# Nanobody replacements at the interface with HDDC2

The target is 5'-deoxynucleotidase HDDC2 from Tylenchomorpha.

Target sequence: MSSIEIFPLLECLDNLKHLKRTGWVHHKVPEPETVASHMYRMAVLAMTLDPKELDINKCVKMALVHDIGESIVGDITPRCGVSASEKFKLEEKAVNTISSYVPMAKDEWYQLWMEYENASTKEAIAVKQLDKFDMVAQALSYEQKYNISLDDFFKSTEGFFTTEPFISWDKEVRSKKNK

Starting nanobody, numbered sequentially along the chain: QVQLQESGGGLVQAGGSLRLSCAASGNISRIGAMGWYRQAPGKERELVASIGRLGTTNYADSVKGRFTISRDNAKNTVYLQMNSLKPEDTAVYYCAAIELGEGLFLLNYPASISYWGQGTQVTVSS

Here is the predicted structure of the unmutated complex.
Amino acid sequence: MSSIEIFPLLECLDNLKHLKRTGWVHHKVPEPETVASHMYRMAVLAMTLDPKELDINKCVKMALVHDIGESIVGDITPRCGVSASEKFKLEEKAVNTISSYVPMAKDEWYQLWMEYENASTKEAIAVKQLDKFDMVAQALSYEQKYNISLDDFFKSTEGFFTTEPFISWDKEVRSKKNK
Amino acid sequence: QVQLQESGGGLVQAGGSLRLSCAASGNISRIGAMGWYRQAPGKERELVASIGRLGTTNYADSVKGRFTISRDNAKNTVYLQMNSLKPEDTAVYYCAAIELGEGLFLLNYPASISYWGQGTQVTVSS
């Protein structure tokens, strides 16, 4: 069978649309964004990057699939006492399971996920910076909306950004936090 | 608050059938994937079958082809149809659920289950 298994795929994507990002939940953000909403904004921001420097289509696809396995694995490690090596194996199994529903894209989704995990290309490094930038921008939005402190997210990302436009984008976000 | 209540357990001869039901009540909009666990005497709980909100099912190898899980969202009820029962199917059967938006693999880990039923005994005599 080489046809798409649409309902198993929809089941995973539906869960991704409801999966609240754990960091916001732990910091008691009242209406935290979902993982799917985070990935969507990463993908849109990827479309703004310089096509002379990066393969933009690859960056967009990578943003959309990099956390697809986390929709299945979720918070399994904190609840179950699963080691870091066991967590990686579970994430890889999740990506393989989801991609198996789409035989024509199976190898591509797995390779994009692995490339992202290994940070092995300039595209993967850019998408990792998109991930952290989206988080910092969202932390600013939540601090302003809810009048709460999310300083941990700003501190943990100091010095993370190494290329443009992320260096400049990060500076702008942080300048608004101090205002 | 979510409550899960099982029914349908009992004593049956090998080769027979039983149908378990799990009715959910309370804040049911919080319920994501559901499943059935069983615990035989002296054994750890094992996931027997699971069903997602959109009807995707999975089964343990030991029951595949004999058991069928189904979900009636209008009645907030999950069913386990158990056919061709064997003495090794004897166990307490528990309904389990994770919250909507939790990782689907959490159903595989008893410590991560958000909601448990009280259990219903199934005894298969030879």

All structures and effects here come from computational prediction, and none has been confirmed by experiment.

## The CDR3 and CDR2 loops

The first mutant, F105L in the binder's CDR3, gives a large predicted gain. Phenylalanine lies against target I72, K93 and A94, whereas leucine settles against I72, I76 and L90 and keeps the backbone hydrogen bond to I72. The smaller, branched side chain probably fits this aliphatic patch better than a flat ring does. Although binder S112 loosens its contact with target R79, this mutant becomes the parent sequence.

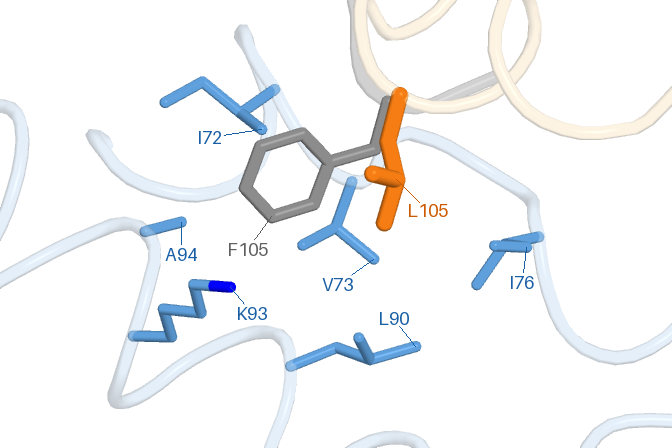
F105L, with the old side chain in gray, the new one in orange and target residues, including I72, I76 and L90, in blue. Throughout, dashed lines are the polar contacts of just the one model drawn; the discussion ignores those that don't recur across predictions.

With G52N in CDR2, predicted binding is much weaker. The glycine only grazes target E11, and the asparagine mutant has no reliable placement on the target. There may be little room for a side chain here, and the parent sequence keeps its glycine.

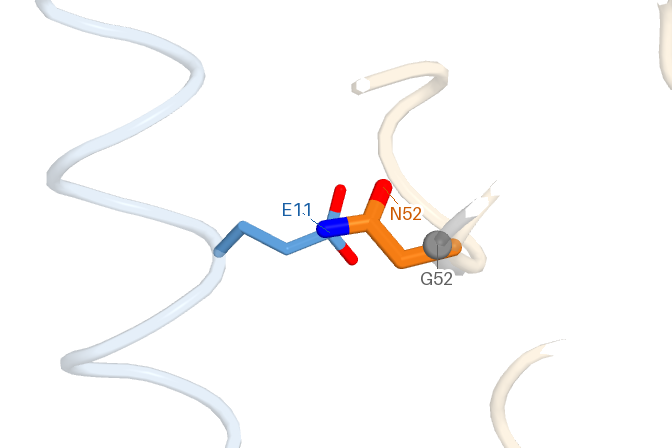
G52N beside target E11, with the mutant laid onto the parent's pose.

R53G+L105F+Y109G+S112D is far inferior by the score and yields no dependable model of the complex. It removes binder R53's salt bridge to target D14, strips away the Y109 ring that rests on target I76 and C80, and puts an acid near target R79. It also reverses the helpful F105L, which may account for part of the loss, but the other replacements cannot be judged separately.

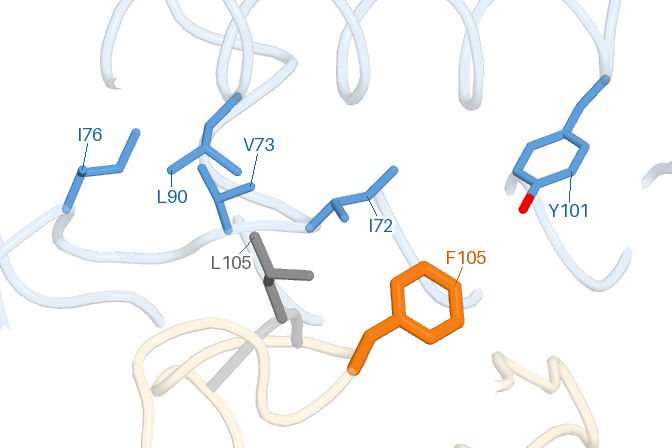
L105F among target I72, V73, I76 and L90.

L54F+G103D+Y109R+S112W is expected to hurt badly, and its binding mode is uncertain. In the parent sequence, L54 lies on target L10 and E11, while G103 sits close to the target's E70 to G74 stretch. An aspartate there might be repelled by E70, and arginine at 109 brings charge to a nonpolar contact. Either could matter, as could the added bulk at 54 and 112.

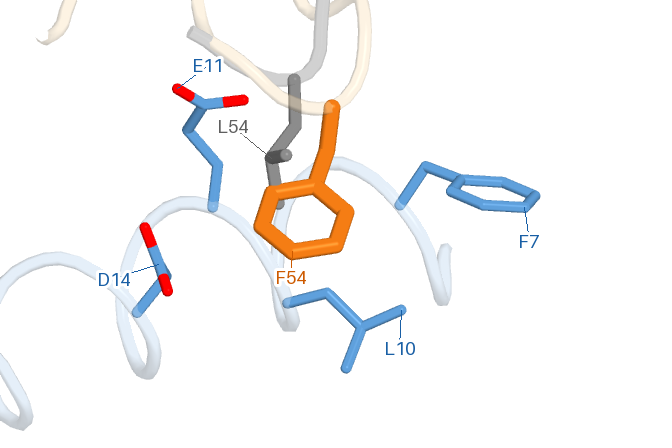
L54F near target F7, L10, E11 and D14.

## Contacts along the target's F7 to E11 and I72 to G74 stretches

T56V in CDR2 is predicted to be harmless, but offers no gain and is not kept. Threonine hydrogen bonds to target E11 and touches P8. Valine has a similar shape without the hydroxyl, and it adds contact with target F7 while the hydrogen bonds from binder positions 55 and 56 to E11 disappear. The nonpolar contact apparently offsets the polar ones lost.

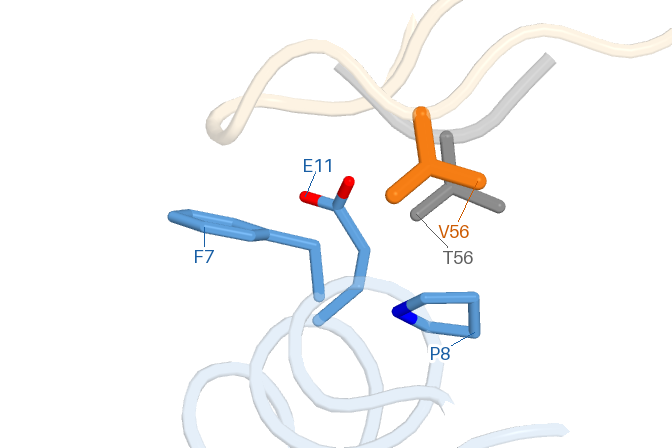
T56V against target F7, P8 and E11.

A large predicted loss follows T56W+G101Y+L105Y+L106M, which cannot be placed on the target with confidence. Large rings replace T56 beside target P8, G101 at its backbone hydrogen bond to target N15, and L105 in the aliphatic patch. Methionine also alters the contact of position 106 with target I76 and R79. Crowding is a plausible cause, though no single replacement can be blamed.

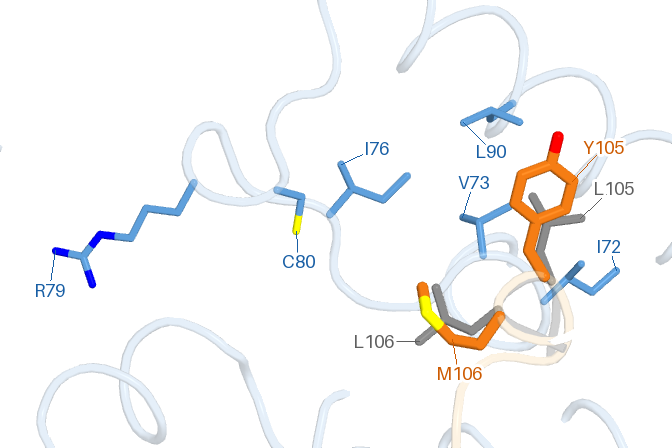
L105Y and L106M near target I72, I76, R79 and L90.

For A33R+T56V+G103P+S114K, predicted binding is stronger. In CDR1, where alanine makes no lasting contact, R33 reaches target E11 and forms a salt bridge. P103 rests on target V73 and G74, which glycine only brushes, and its ring may stiffen CDR3. V56 covers target F7 and P8, and K114, like the serine before it, has no persistent partner.

Elsewhere, binder L54 gains contact with target F7 and binder L104 with target I72. Binder R53 gives up its salt bridge to D14, and positions 53, 54 and 56 lose their hydrogen bonds to E11. Since T56V alone is neutral, R33 and P103 are plausible contributors, but neither is tested by itself. All four replacements enter the parent sequence.

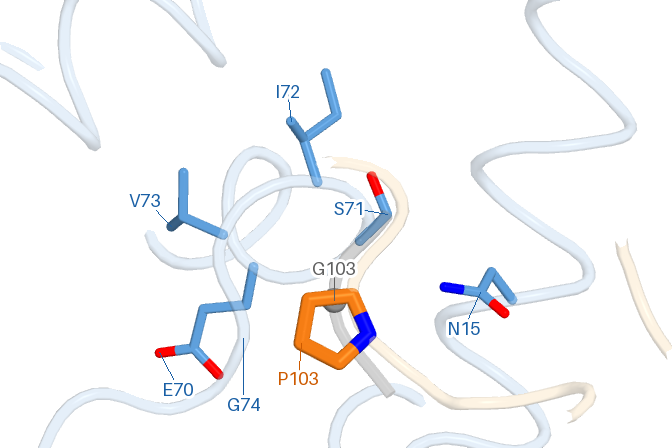
G103P beside target N15 and the stretch from E70 to G74.

## CDR3 positions 111 and 112, and CDR1

A111G leaves predicted binding about the same. Neither alanine nor glycine holds a contact with the target, so removing the methyl group seems to cost little. The parent sequence retains A111.

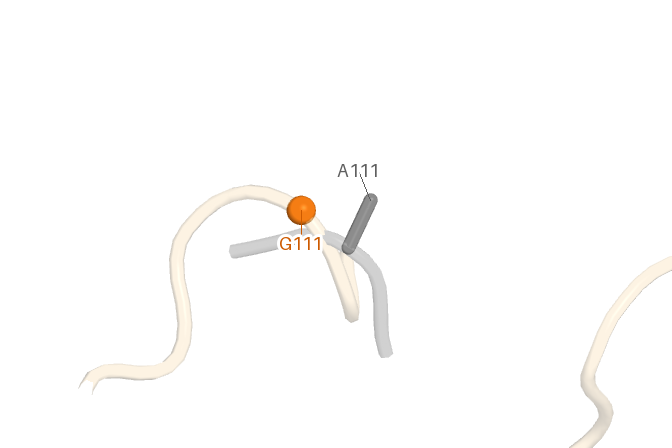
A111G, with no target residue close enough to be drawn.

S112G is likewise neutral by the score and is not carried forward. Although this serine touches target R79 in the starting design, it has no regular partner in the current parent sequence. Glycine gains none, so the hydroxyl appears dispensable.

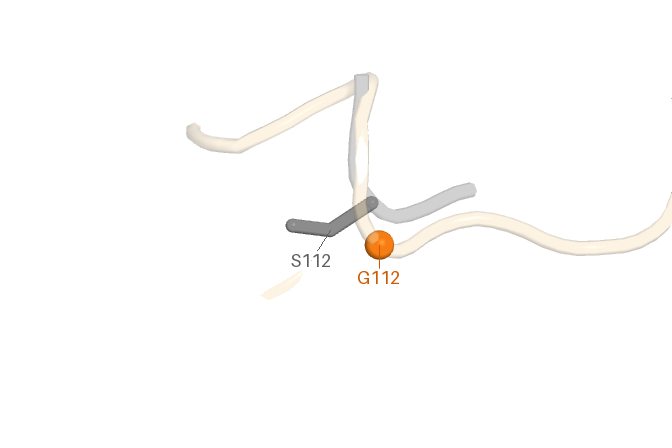
S112G, shown without target residues because none lies near enough.

I31L in CDR1 is expected neither to help nor to hurt. Both isomers stay clear of lasting target contact. Nearby binder R33 loses its close packing against target E11 but keeps the salt bridge, which may be the more important part of that interaction. I31 stays.

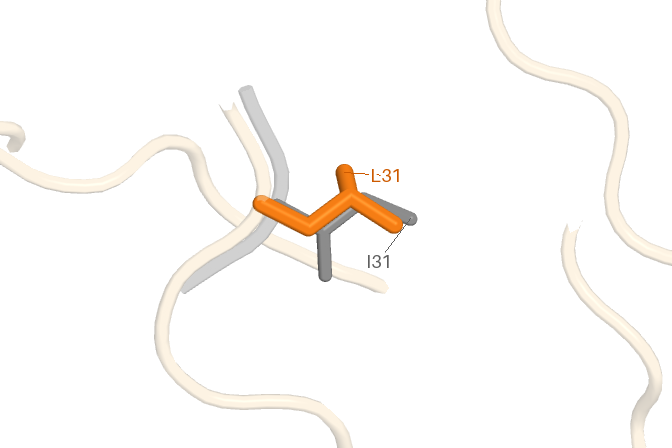
I31L, with no target residue within drawing range.

## CDR3 beside target N15 and H18

G101L is predicted to be very harmful. The glycine's backbone hydrogen bonds to target N15, and with leucine no trustworthy arrangement of the complex emerges. Leucine has the same backbone groups, so the likely problem is its bulk, or its inability to adopt a bend that glycine allows. The earlier mutant containing G101Y fits this reading without proving it.

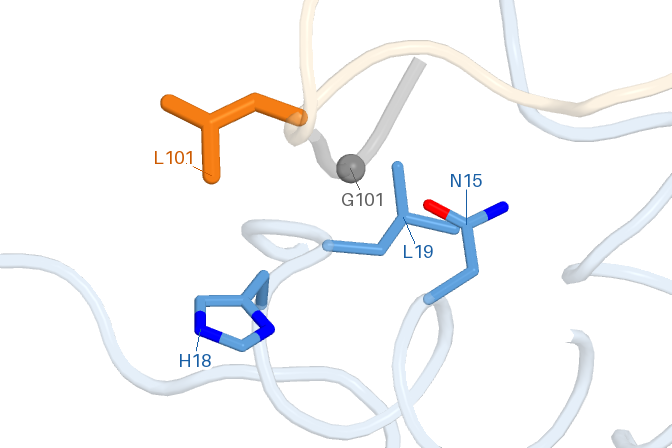
G101L next to target N15, H18 and L19.

Shortening the neighboring side chain with L100A also brings a large predicted loss. Leucine leans on target H18, whereas alanine only skims N15 and H18. A histidine ring offers a flat surface for a hydrocarbon side chain, and a methyl group is probably too short to cover it.

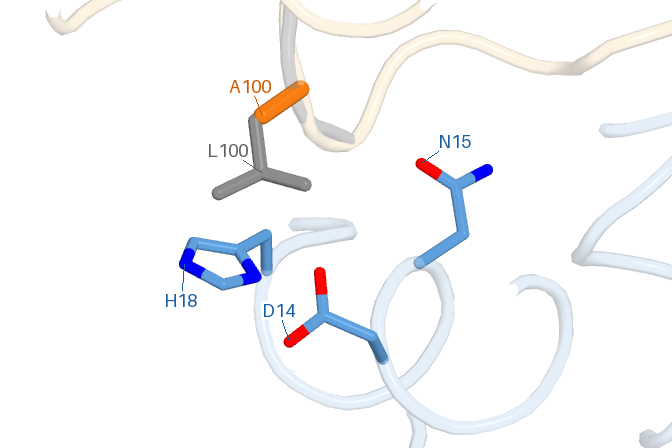
L100A facing target D14, N15 and H18.

L100F is inferior by the score too, though less severely. Despite its size, phenylalanine makes only glancing contact with target D14, N15 and H18, and binder L54 loses its hold on target L10. Taken with the alanine result, this suggests that position 100 needs leucine's shape as well as its nonpolar character. The parent sequence keeps L100.

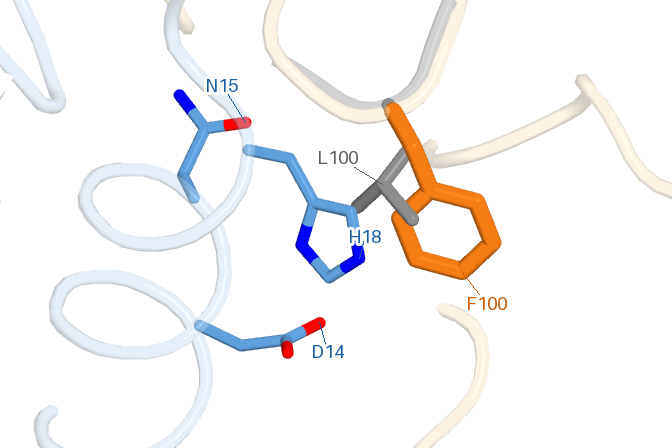
L100F near target D14, N15 and H18.

Predicted binding falls sharply with R33S+V56M+G101V+E102L, leaving no credible binding mode. Serine cannot make R33's salt bridge to target E11, and methionine lengthens the side chain over target F7 and P8. The other replacements alter G101 and E102, whose backbones bond to target N15. Given the G101L result, G101V is a reasonable suspect, but its share is unknown.

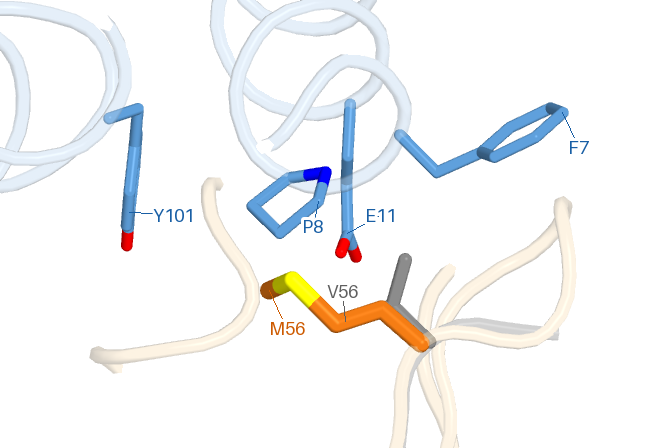
V56M near target F7, P8 and E11, with the mutant superimposed on the parent's pose.

## CDR2 around target E11

With G52L, predicted binding is weaker. Leucine presses on target E11, which glycine scarcely reaches. Binder R33 loses its salt bridge to E11 and hydrogen bonds to target N15 instead, while binder L54 leaves target F7. Binder R53 recovers its bonds to E11 and D14, but this apparently does not compensate. A new contact can cost more than it adds when it disturbs its neighbors.

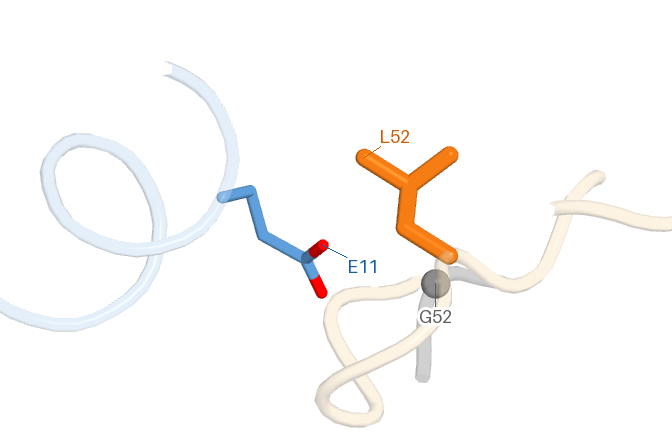
G52L alongside target E11.

V56F also produces a predicted loss. Valine touches both F7 and P8 on the target helix, while phenylalanine keeps only P8. Threonine and valine perform alike here, so a compact, branched side chain seems to suit this spot better than a large ring. V56 is retained.

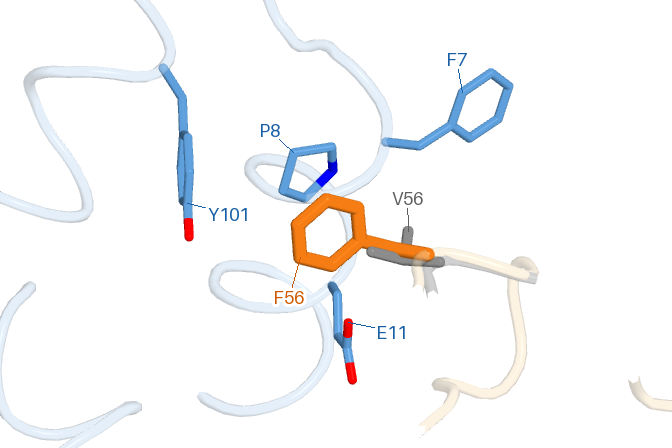
V56F near target F7, P8 and E11.

G52Q is expected to hurt greatly. Glutamine lies against target E11, and binder L104 also comes into contact with it, while binder R33 loses its packing there. These shifts do not explain why the loss exceeds that of G52L. Still, asparagine, leucine and glutamine all do worse than glycine, which points to limited space at position 52 regardless of polarity.

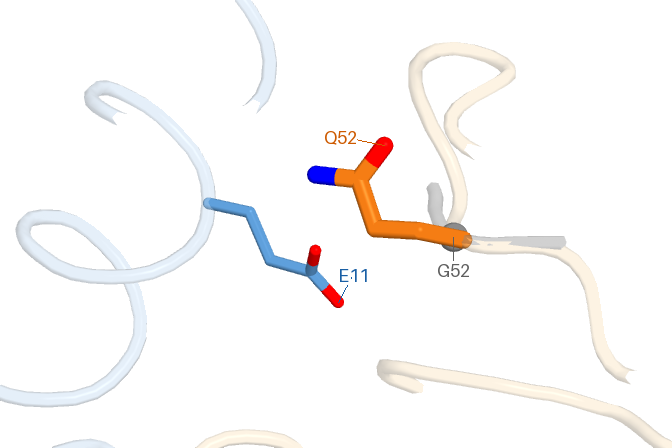
G52Q next to target E11.

## The interface as a whole

The best design carries A33R+T56V+G103P+F105L+S114K. It is far superior to the starting nanobody by the score, and its interface is predicted with moderate confidence.

Final sequence: QVQLQESGGGLVQAGGSLRLSCAASGNISRIGRMGWYRQAPGKERELVASIGRLGVTNYADSVKGRFTISRDNAKNTVYLQMNSLKPEDTAVYYCAAIELGEPLLLLNYPASIKYWGQGTQVTVSS

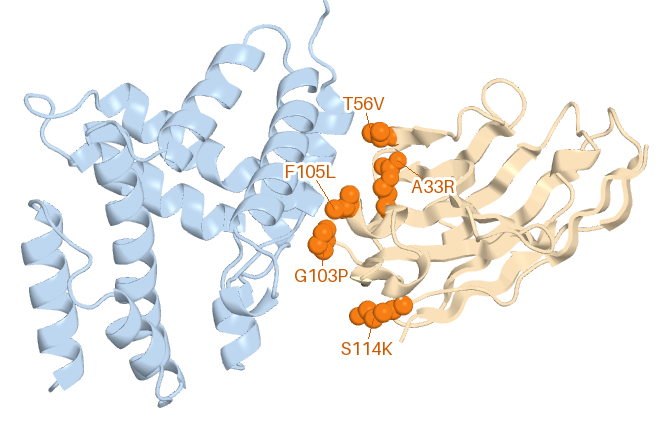
The final complex, with the target in pale blue, the binder in pale orange and side chains that differ from the start as orange spheres.

The predictions favor a binder whose CDR3 combines backbone hydrogen bonds with well-fitted aliphatic side chains. The backbones of binder G101 and E102 bond to target N15, and those of L104 and L105 to the target's S71 and I72 segment. Leucine is preferred over phenylalanine at 105, where it ends up against target I72 and V73, and over both alanine and phenylalanine at 100, against target H18.

On the target's F7 to E11 stretch, the favored design places binder L54 on F7 and L10, a compact V56 on F7 and P8, and a positive R33 at E11. R33 and P103, which rests on target V73 and G74, are supported only as part of a combined mutant.

The predictions argue against replacing the binder's glycines at 52 and 101 with larger residues, and against aromatic rings at 56, 100 and 105. Modest replacements at binder positions 31, 111 and 112, away from lasting target contact, are expected to make little difference.